# Reading a nanobody interface on a phage portal protein

Target, a Burkholderia phage portal protein or possibly one domain of it: MSAAACILYSDVPERLLVSAIRHRDGVTEADLIAFDECPFSGEITETEHGTQIAFPWPRNRTMRHAIGDWLTHHGINFAVVM

Starting nanobody: QVQLQESGGGLVQAGGSLRLSCAASGNSISNYDMGWYRQAPGKEREFVAAILIVGKTNYADSVKGRFTISRDNAKNTVYLQMNSLKPEDTAVYYCASNFWDYWGQGTQVTVSS

The target site combines strand residues such as His23 and Ala34, a loop from Phe35 to Ser41, and helical Thr62 and Met63. Numbering is sequential along each chain and follows no antibody scheme. Every structure and outcome here comes from computation, with nothing measured in an assay.

Mutations are always in the nanobody. Each candidate is built on and compared with the reference, the best design so far.

## p.Leu52Phe/p.Ser97Arg

Leu52 in CDR2 rests against target Ala34 and Phe40, while Ser97 in CDR3 grazes target Met63. What does enlarging both do?

Result: The candidate is predicted to bind worse, with no reliable placement on the target. Either larger side chain could be responsible.

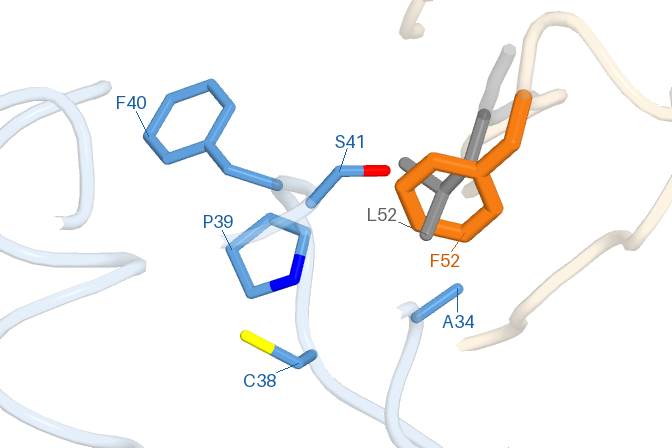
Mutation p.Leu52Phe near target Ala34 and Phe40, with the old side chain gray, the new one orange and target residues blue. In every panel, a dashed line is a polar contact in that particular model; the text goes by what most predictions agree on, which may be fewer bonds.

## p.Asp33Leu/p.Asn58Lys

Asp33 in CDR1 touches target Phe40 and hydrogen-bonds to Ser41. Asn58 in CDR2 hydrogen-bonds to the backbone of target Glu37 and Cys38. How do leucine and lysine compare?

Result: Predicted affinity is far lower, and the binding geometry is uncertain. Leucine's side chain cannot hydrogen-bond and lysine lacks asparagine's amide, so either polar anchor may fail.

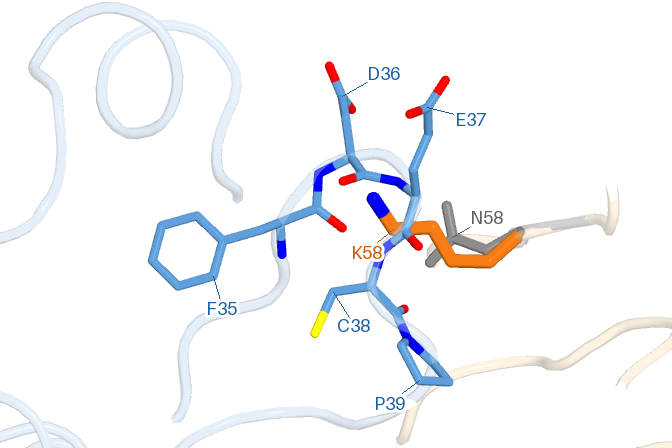
Mutation p.Asn58Lys, overlaid on the earlier pose near target Phe35 to Pro39.

## p.Val54Ser/p.Trp100Asn

Val54 in CDR2 contacts target Ile21 and His23, and Trp100 in CDR3 brushes target Met63. What follows when both become smaller and polar?

Result: This candidate scores far above the starting design and becomes the reference. Ser54 keeps target His23, nanobody Lys56 picks up target Ile21, and Asn100 lightly touches target Asn60 and Met63. Shedding bulk may ease the fit, but neither mutation can be credited separately.

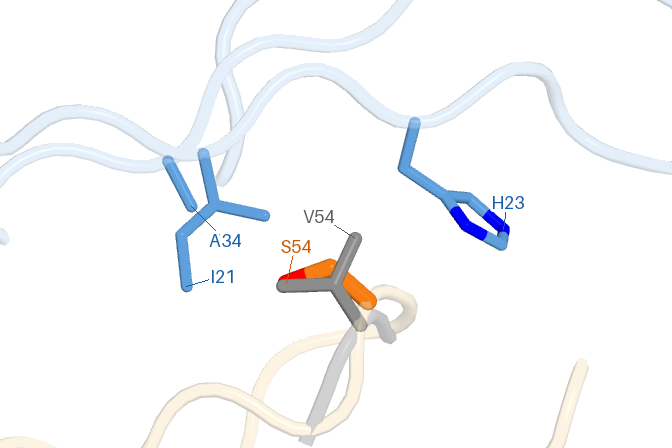
Mutation p.Val54Ser beside target Ile21, His23 and Ala34.

## p.Ser97Tyr

Ser97 lies just within reach of target Met63. What does an aromatic ring do here?

Result: It underperforms in silico. Tyr97 still only skims Met63. Nanobody Leu52 and Asn98 gain contact with target Pro39, while Asp101 loses target Arg59. The ring may shift CDR3 without adding useful packing itself.

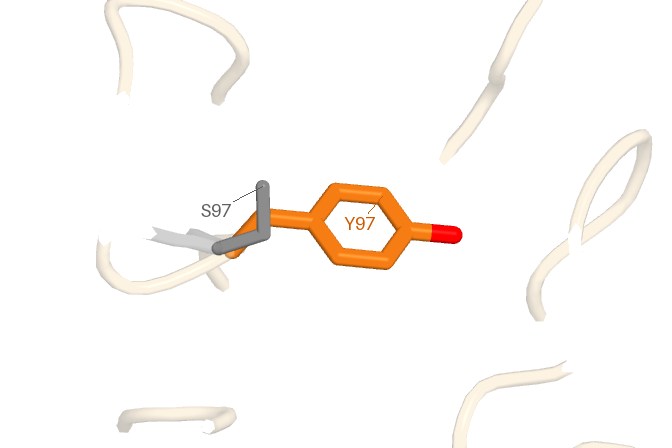
Mutation p.Ser97Tyr, with no target residue close enough to draw.

## p.Leu52Pro/p.Ile53Leu/p.Asp101Glu

Leu52 sits on target Ala34 and Phe40, Ile53 on target Leu32, and CDR3 Asp101 on target Arg59. How does this combination fare?

Result: It is predicted to bind far worse, and no dependable complex emerges. Proline could distort CDR2, although the other two mutations, despite being conservative, may contribute.

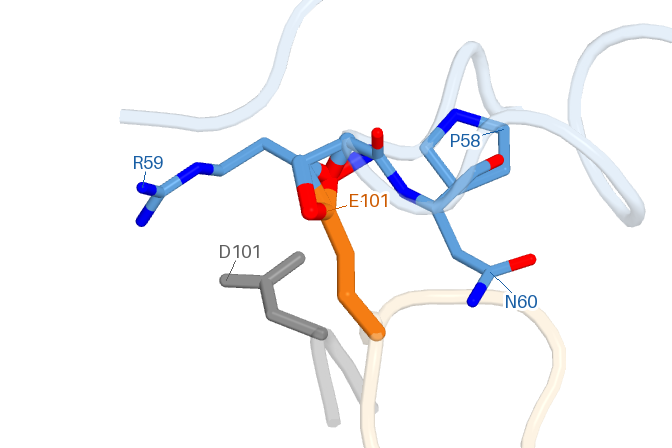
Mutation p.Asp101Glu near target Pro58, Arg59 and Asn60.

## p.Leu52Tyr/p.Ser54Lys

Leu52 meets target Ala34 and Phe40, and Ser54 meets target His23. What happens with tyrosine and lysine in their places?

Result: The pair scores far below the reference, without a trustworthy pose. Both add bulk to CDR2, which may crowd the target surface.

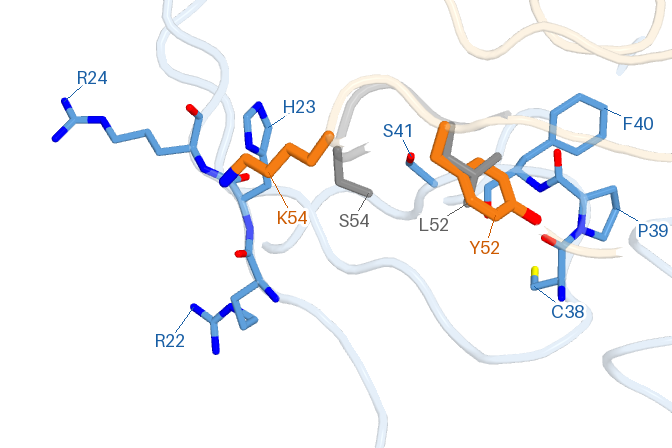
Mutations p.Leu52Tyr/p.Ser54Lys, overlaid on the earlier pose near target His23, Pro39 and Phe40.

## p.Leu52Phe

What does phenylalanine do on its own where Leu52 contacts target Ala34 and Phe40?

Result: Predicted affinity is far lower, and the nanobody cannot be placed with confidence. Hydrophobicity alone seems insufficient: the space probably suits leucine's branched shape better than a rigid ring.

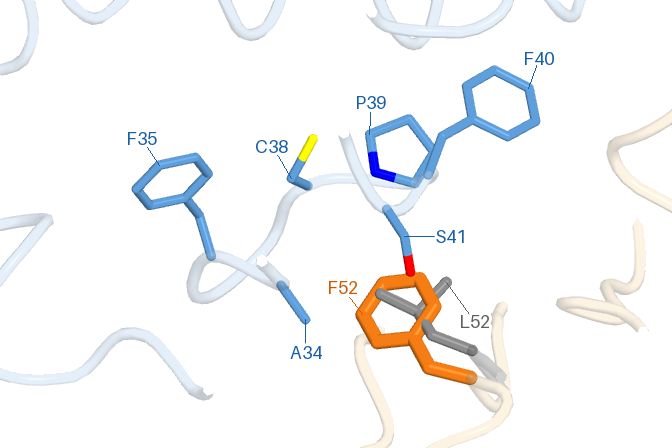
Mutation p.Leu52Phe among target Ala34, Phe35, Pro39 and Phe40.

## p.Ser54Gln

Ser54 lies against target His23. How does a longer, uncharged polar side chain compare?

Result: It underperforms by a wide margin in silico. Gln54 keeps His23, reaches target Ala34 and hydrogen-bonds to target Ser41. Nanobody Lys56 bonds to the target Ser19 backbone but stops packing against Asp36, and nanobody Asn58 loses a hydrogen bond to the target Phe35 backbone. The added reach seems to cost CDR2 part of its hold on the loop.

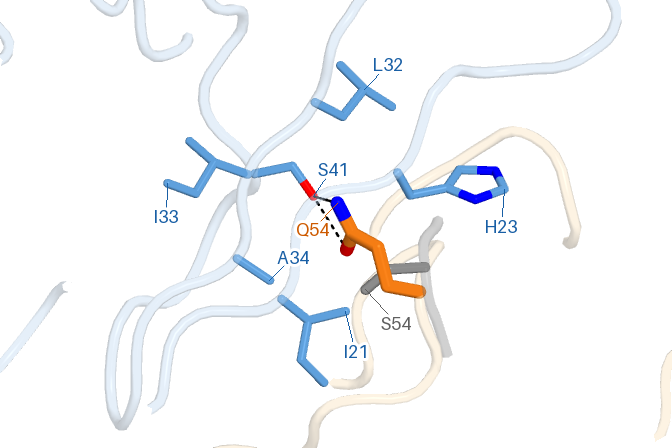
Mutation p.Ser54Gln near target His23, Ala34 and Ser41.

## p.Ala50Tyr/p.Asp101Glu

Ala50 in CDR2 touches target Pro39, and Asp101 touches target Arg59. What is the effect of extending both?

Result: This candidate is predicted to bind far worse and has no well-defined pose. Glutamate preserves the charge, making tyrosine's bulk the likelier cause, though the pair cannot settle that.

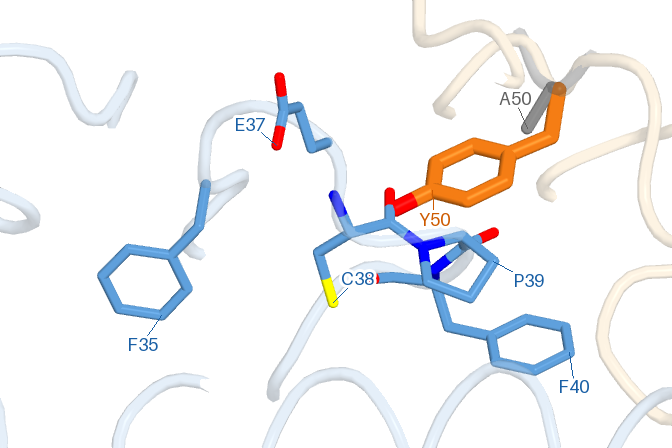
Mutation p.Ala50Tyr, overlaid on the earlier pose near target Cys38, Pro39 and Phe40.

## p.Ser28Pro

Ser28 in CDR1 makes no lasting contact with the target. What does proline do there?

Result: Predicted affinity is higher, and the mutation joins the reference. Pro28 also stays clear of the target, so contacts do not explain the gain. Proline restricts backbone motion and might steady CDR1.

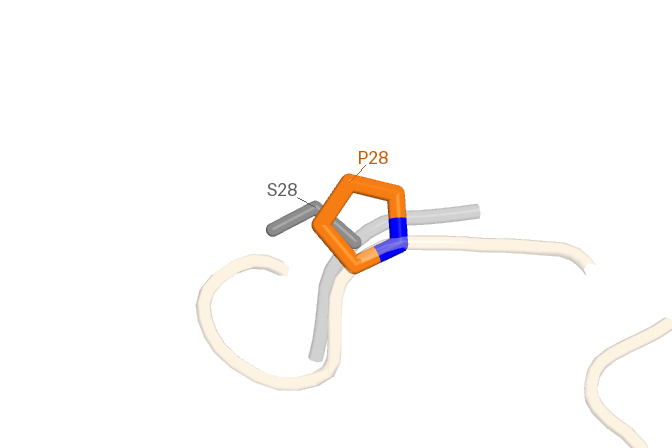
Mutation p.Ser28Pro, with no target residue close enough to draw.

## p.Thr57Pro

Thr57 has no consistent target contact but lies between Lys56 and Asn58, which both grip the target loop. How does proline fare here?

Result: It outperforms the reference in silico and is carried forward. Pro57 adds no stable contact. It may instead hold its neighbours in a suitable conformation.

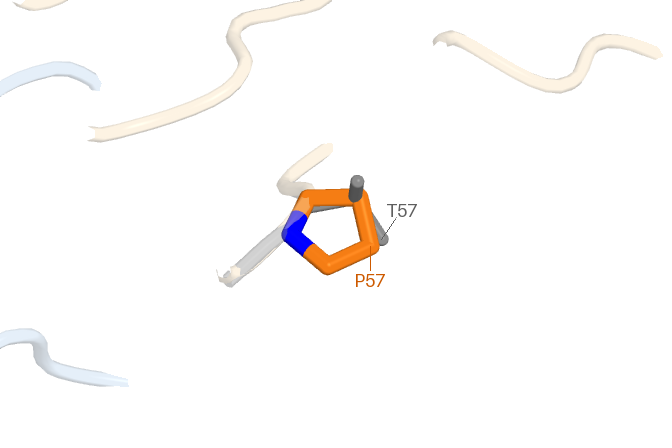
Mutation p.Thr57Pro, with no target residue near enough to show.

## p.Asn58Thr/p.Ser97Asp/p.Asp101Leu

Asn58 hydrogen-bonds to the backbone of target Phe35, Glu37 and Cys38. Ser97 grazes target Met63, and Asp101 forms a salt bridge with target Arg59. What comes of replacing all three?

Result: The candidate scores far below the reference. Thr58 keeps only the Cys38 bond, Asp97 still grazes Met63, and Leu101 trades the salt bridge for contact with target Asn60. Nanobody Phe99 gains target Pro56, but Asp33 and Arg45 stop packing on target Ser41 and Thr62, respectively. The lost polar interactions are a plausible cause, with no single mutation isolated.

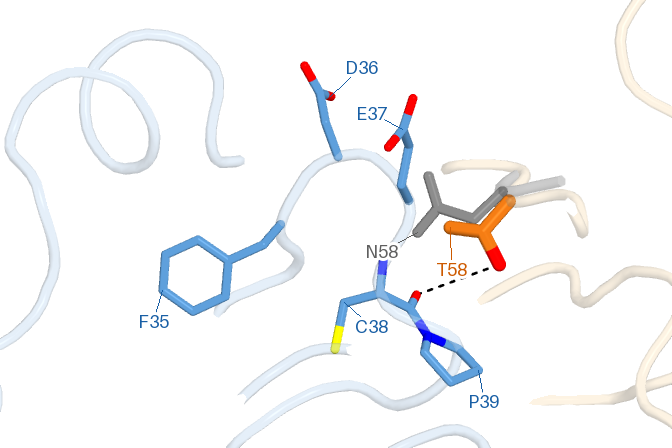
Mutation p.Asn58Thr beside target Phe35, Glu37 and Cys38.

## p.Ser97Asn/p.Asn98Ile/p.Phe99Val

In CDR3, Ser97 brushes target Met63, Asn98 contacts target Phe40, and Phe99 has no regular partner. How does rewriting this stretch turn out?

Result: It is predicted to bind better, and all three mutations enter the reference. Ile98 lies against target Phe40 and Pro56, while Asn97 and Val99 remain peripheral. Fuller packing at 98 or a change in loop shape could be responsible.

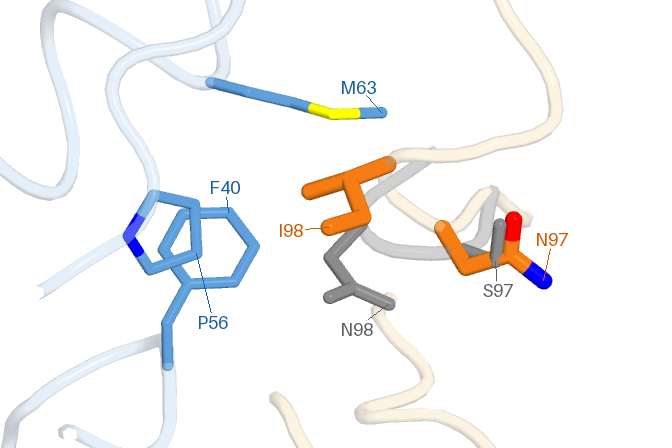
Mutations p.Asn98Ile/p.Ser97Asn near target Phe40, Pro56 and Met63.

## p.Asn58Tyr

Asn58 bonds to the target backbone at Phe35, Glu37 and Cys38. Can tyrosine take over that role?

Result: Predicted affinity is far lower, with no convincing pose. A compact amide can both donate and accept hydrogen bonds along a backbone, an arrangement that tyrosine, like lysine and threonine, probably cannot reproduce.

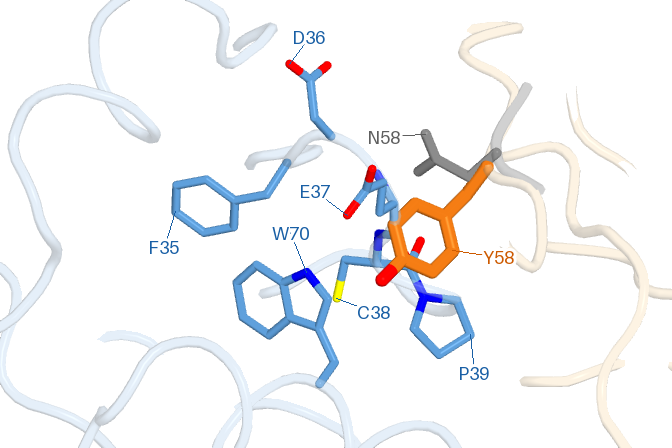
Mutation p.Asn58Tyr, overlaid on the earlier pose near target Phe35 to Pro39 and Trp70.

## p.Ala50Tyr

Ala50 presents its methyl group to target Pro39. What does tyrosine do with no accompanying mutation?

Result: It scores far below the reference, and its placement is unreliable. Tyrosine alone is enough to cause the drop, probably because Pro39 leaves little room.

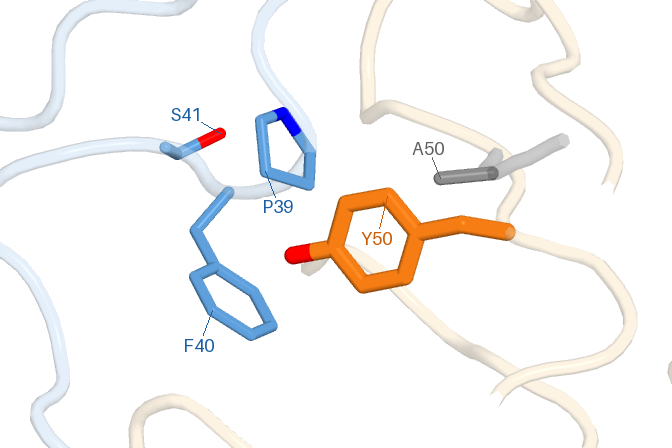
Mutation p.Ala50Tyr beside target Pro39, Phe40 and Ser41.

## p.Ile98Ser

Ile98 rests on target Phe40 and Pro56. What changes with a small polar residue?

Result: Predicted affinity is about the same, and the reference keeps Ile98. Ser98 touches both partners, while nanobody Asp101 and Trp103 gain target Arg59 and Met63, respectively. Hydrophobic bulk at 98 therefore seems unnecessary and is a doubtful explanation for the earlier CDR3 gain.

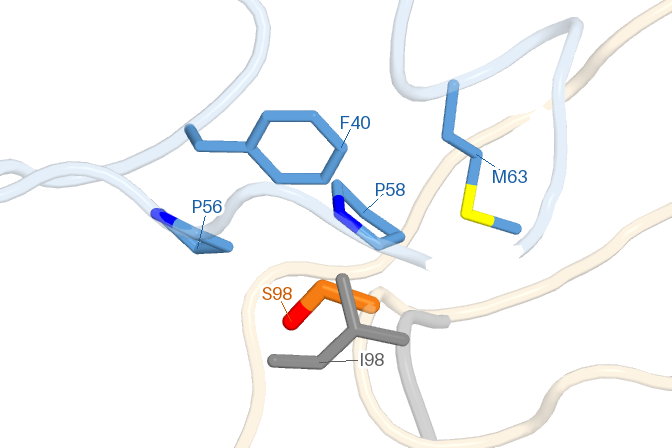
Mutation p.Ile98Ser near target Phe40, Pro56 and Met63.

## The best design and what the target wants

The best design carries p.Ser28Pro/p.Val54Ser/p.Thr57Pro/p.Ser97Asn/p.Asn98Ile/p.Phe99Val/p.Trp100Asn. It is predicted to bind far better than the starting nanobody, with a confidently modelled interface.

Final sequence: QVQLQESGGGLVQAGGSLRLSCAASGNPISNYDMGWYRQAPGKEREFVAAILISGKPNYADSVKGRFTISRDNAKNTVYLQMNSLKPEDTAVYYCANIVNDYWGQGTQVTVSS

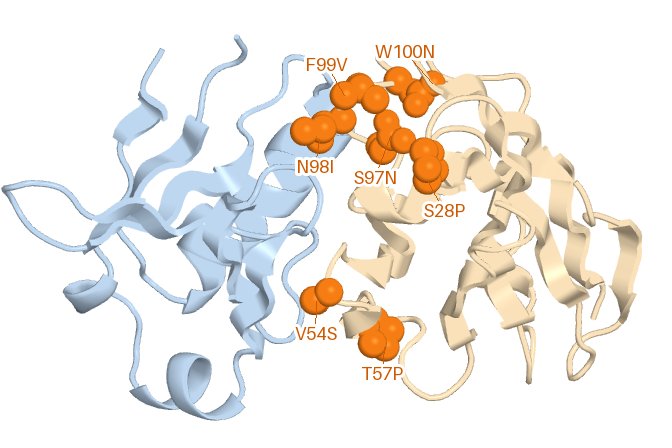
The final complex, with the target pale blue, the nanobody pale orange and side chains that differ from the start as orange spheres.

The predictions favor a close fit between CDR2 and the target's Phe35 to Ser41 loop. In the nanobody, that means a small Ala50 against target Pro39, an aliphatic Leu52 against Ala34 and Phe40, the Asn58 amide along the loop backbone, and a short Ser54 beside His23.

Other modelled contacts support the fit, though their individual contributions are untested. Nanobody Asp33 hydrogen-bonds to target Ser41, and Lys56 and Lys64 form salt bridges with target Asp36 and Glu37. Nanobody Ile53 covers target Leu32, while framework Tyr37, Arg45, Phe47 and Trp103 pack around the target's Thr62 to Ala66 helix.

The predictions also favor prolines at nanobody positions 28 and 57, outside direct contact, and accept either isoleucine or serine at 98. They argue against aromatic rings at 50, 52, 58 and 97, long side chains at 54, and new contacts that come at the expense of the hold on the target loop.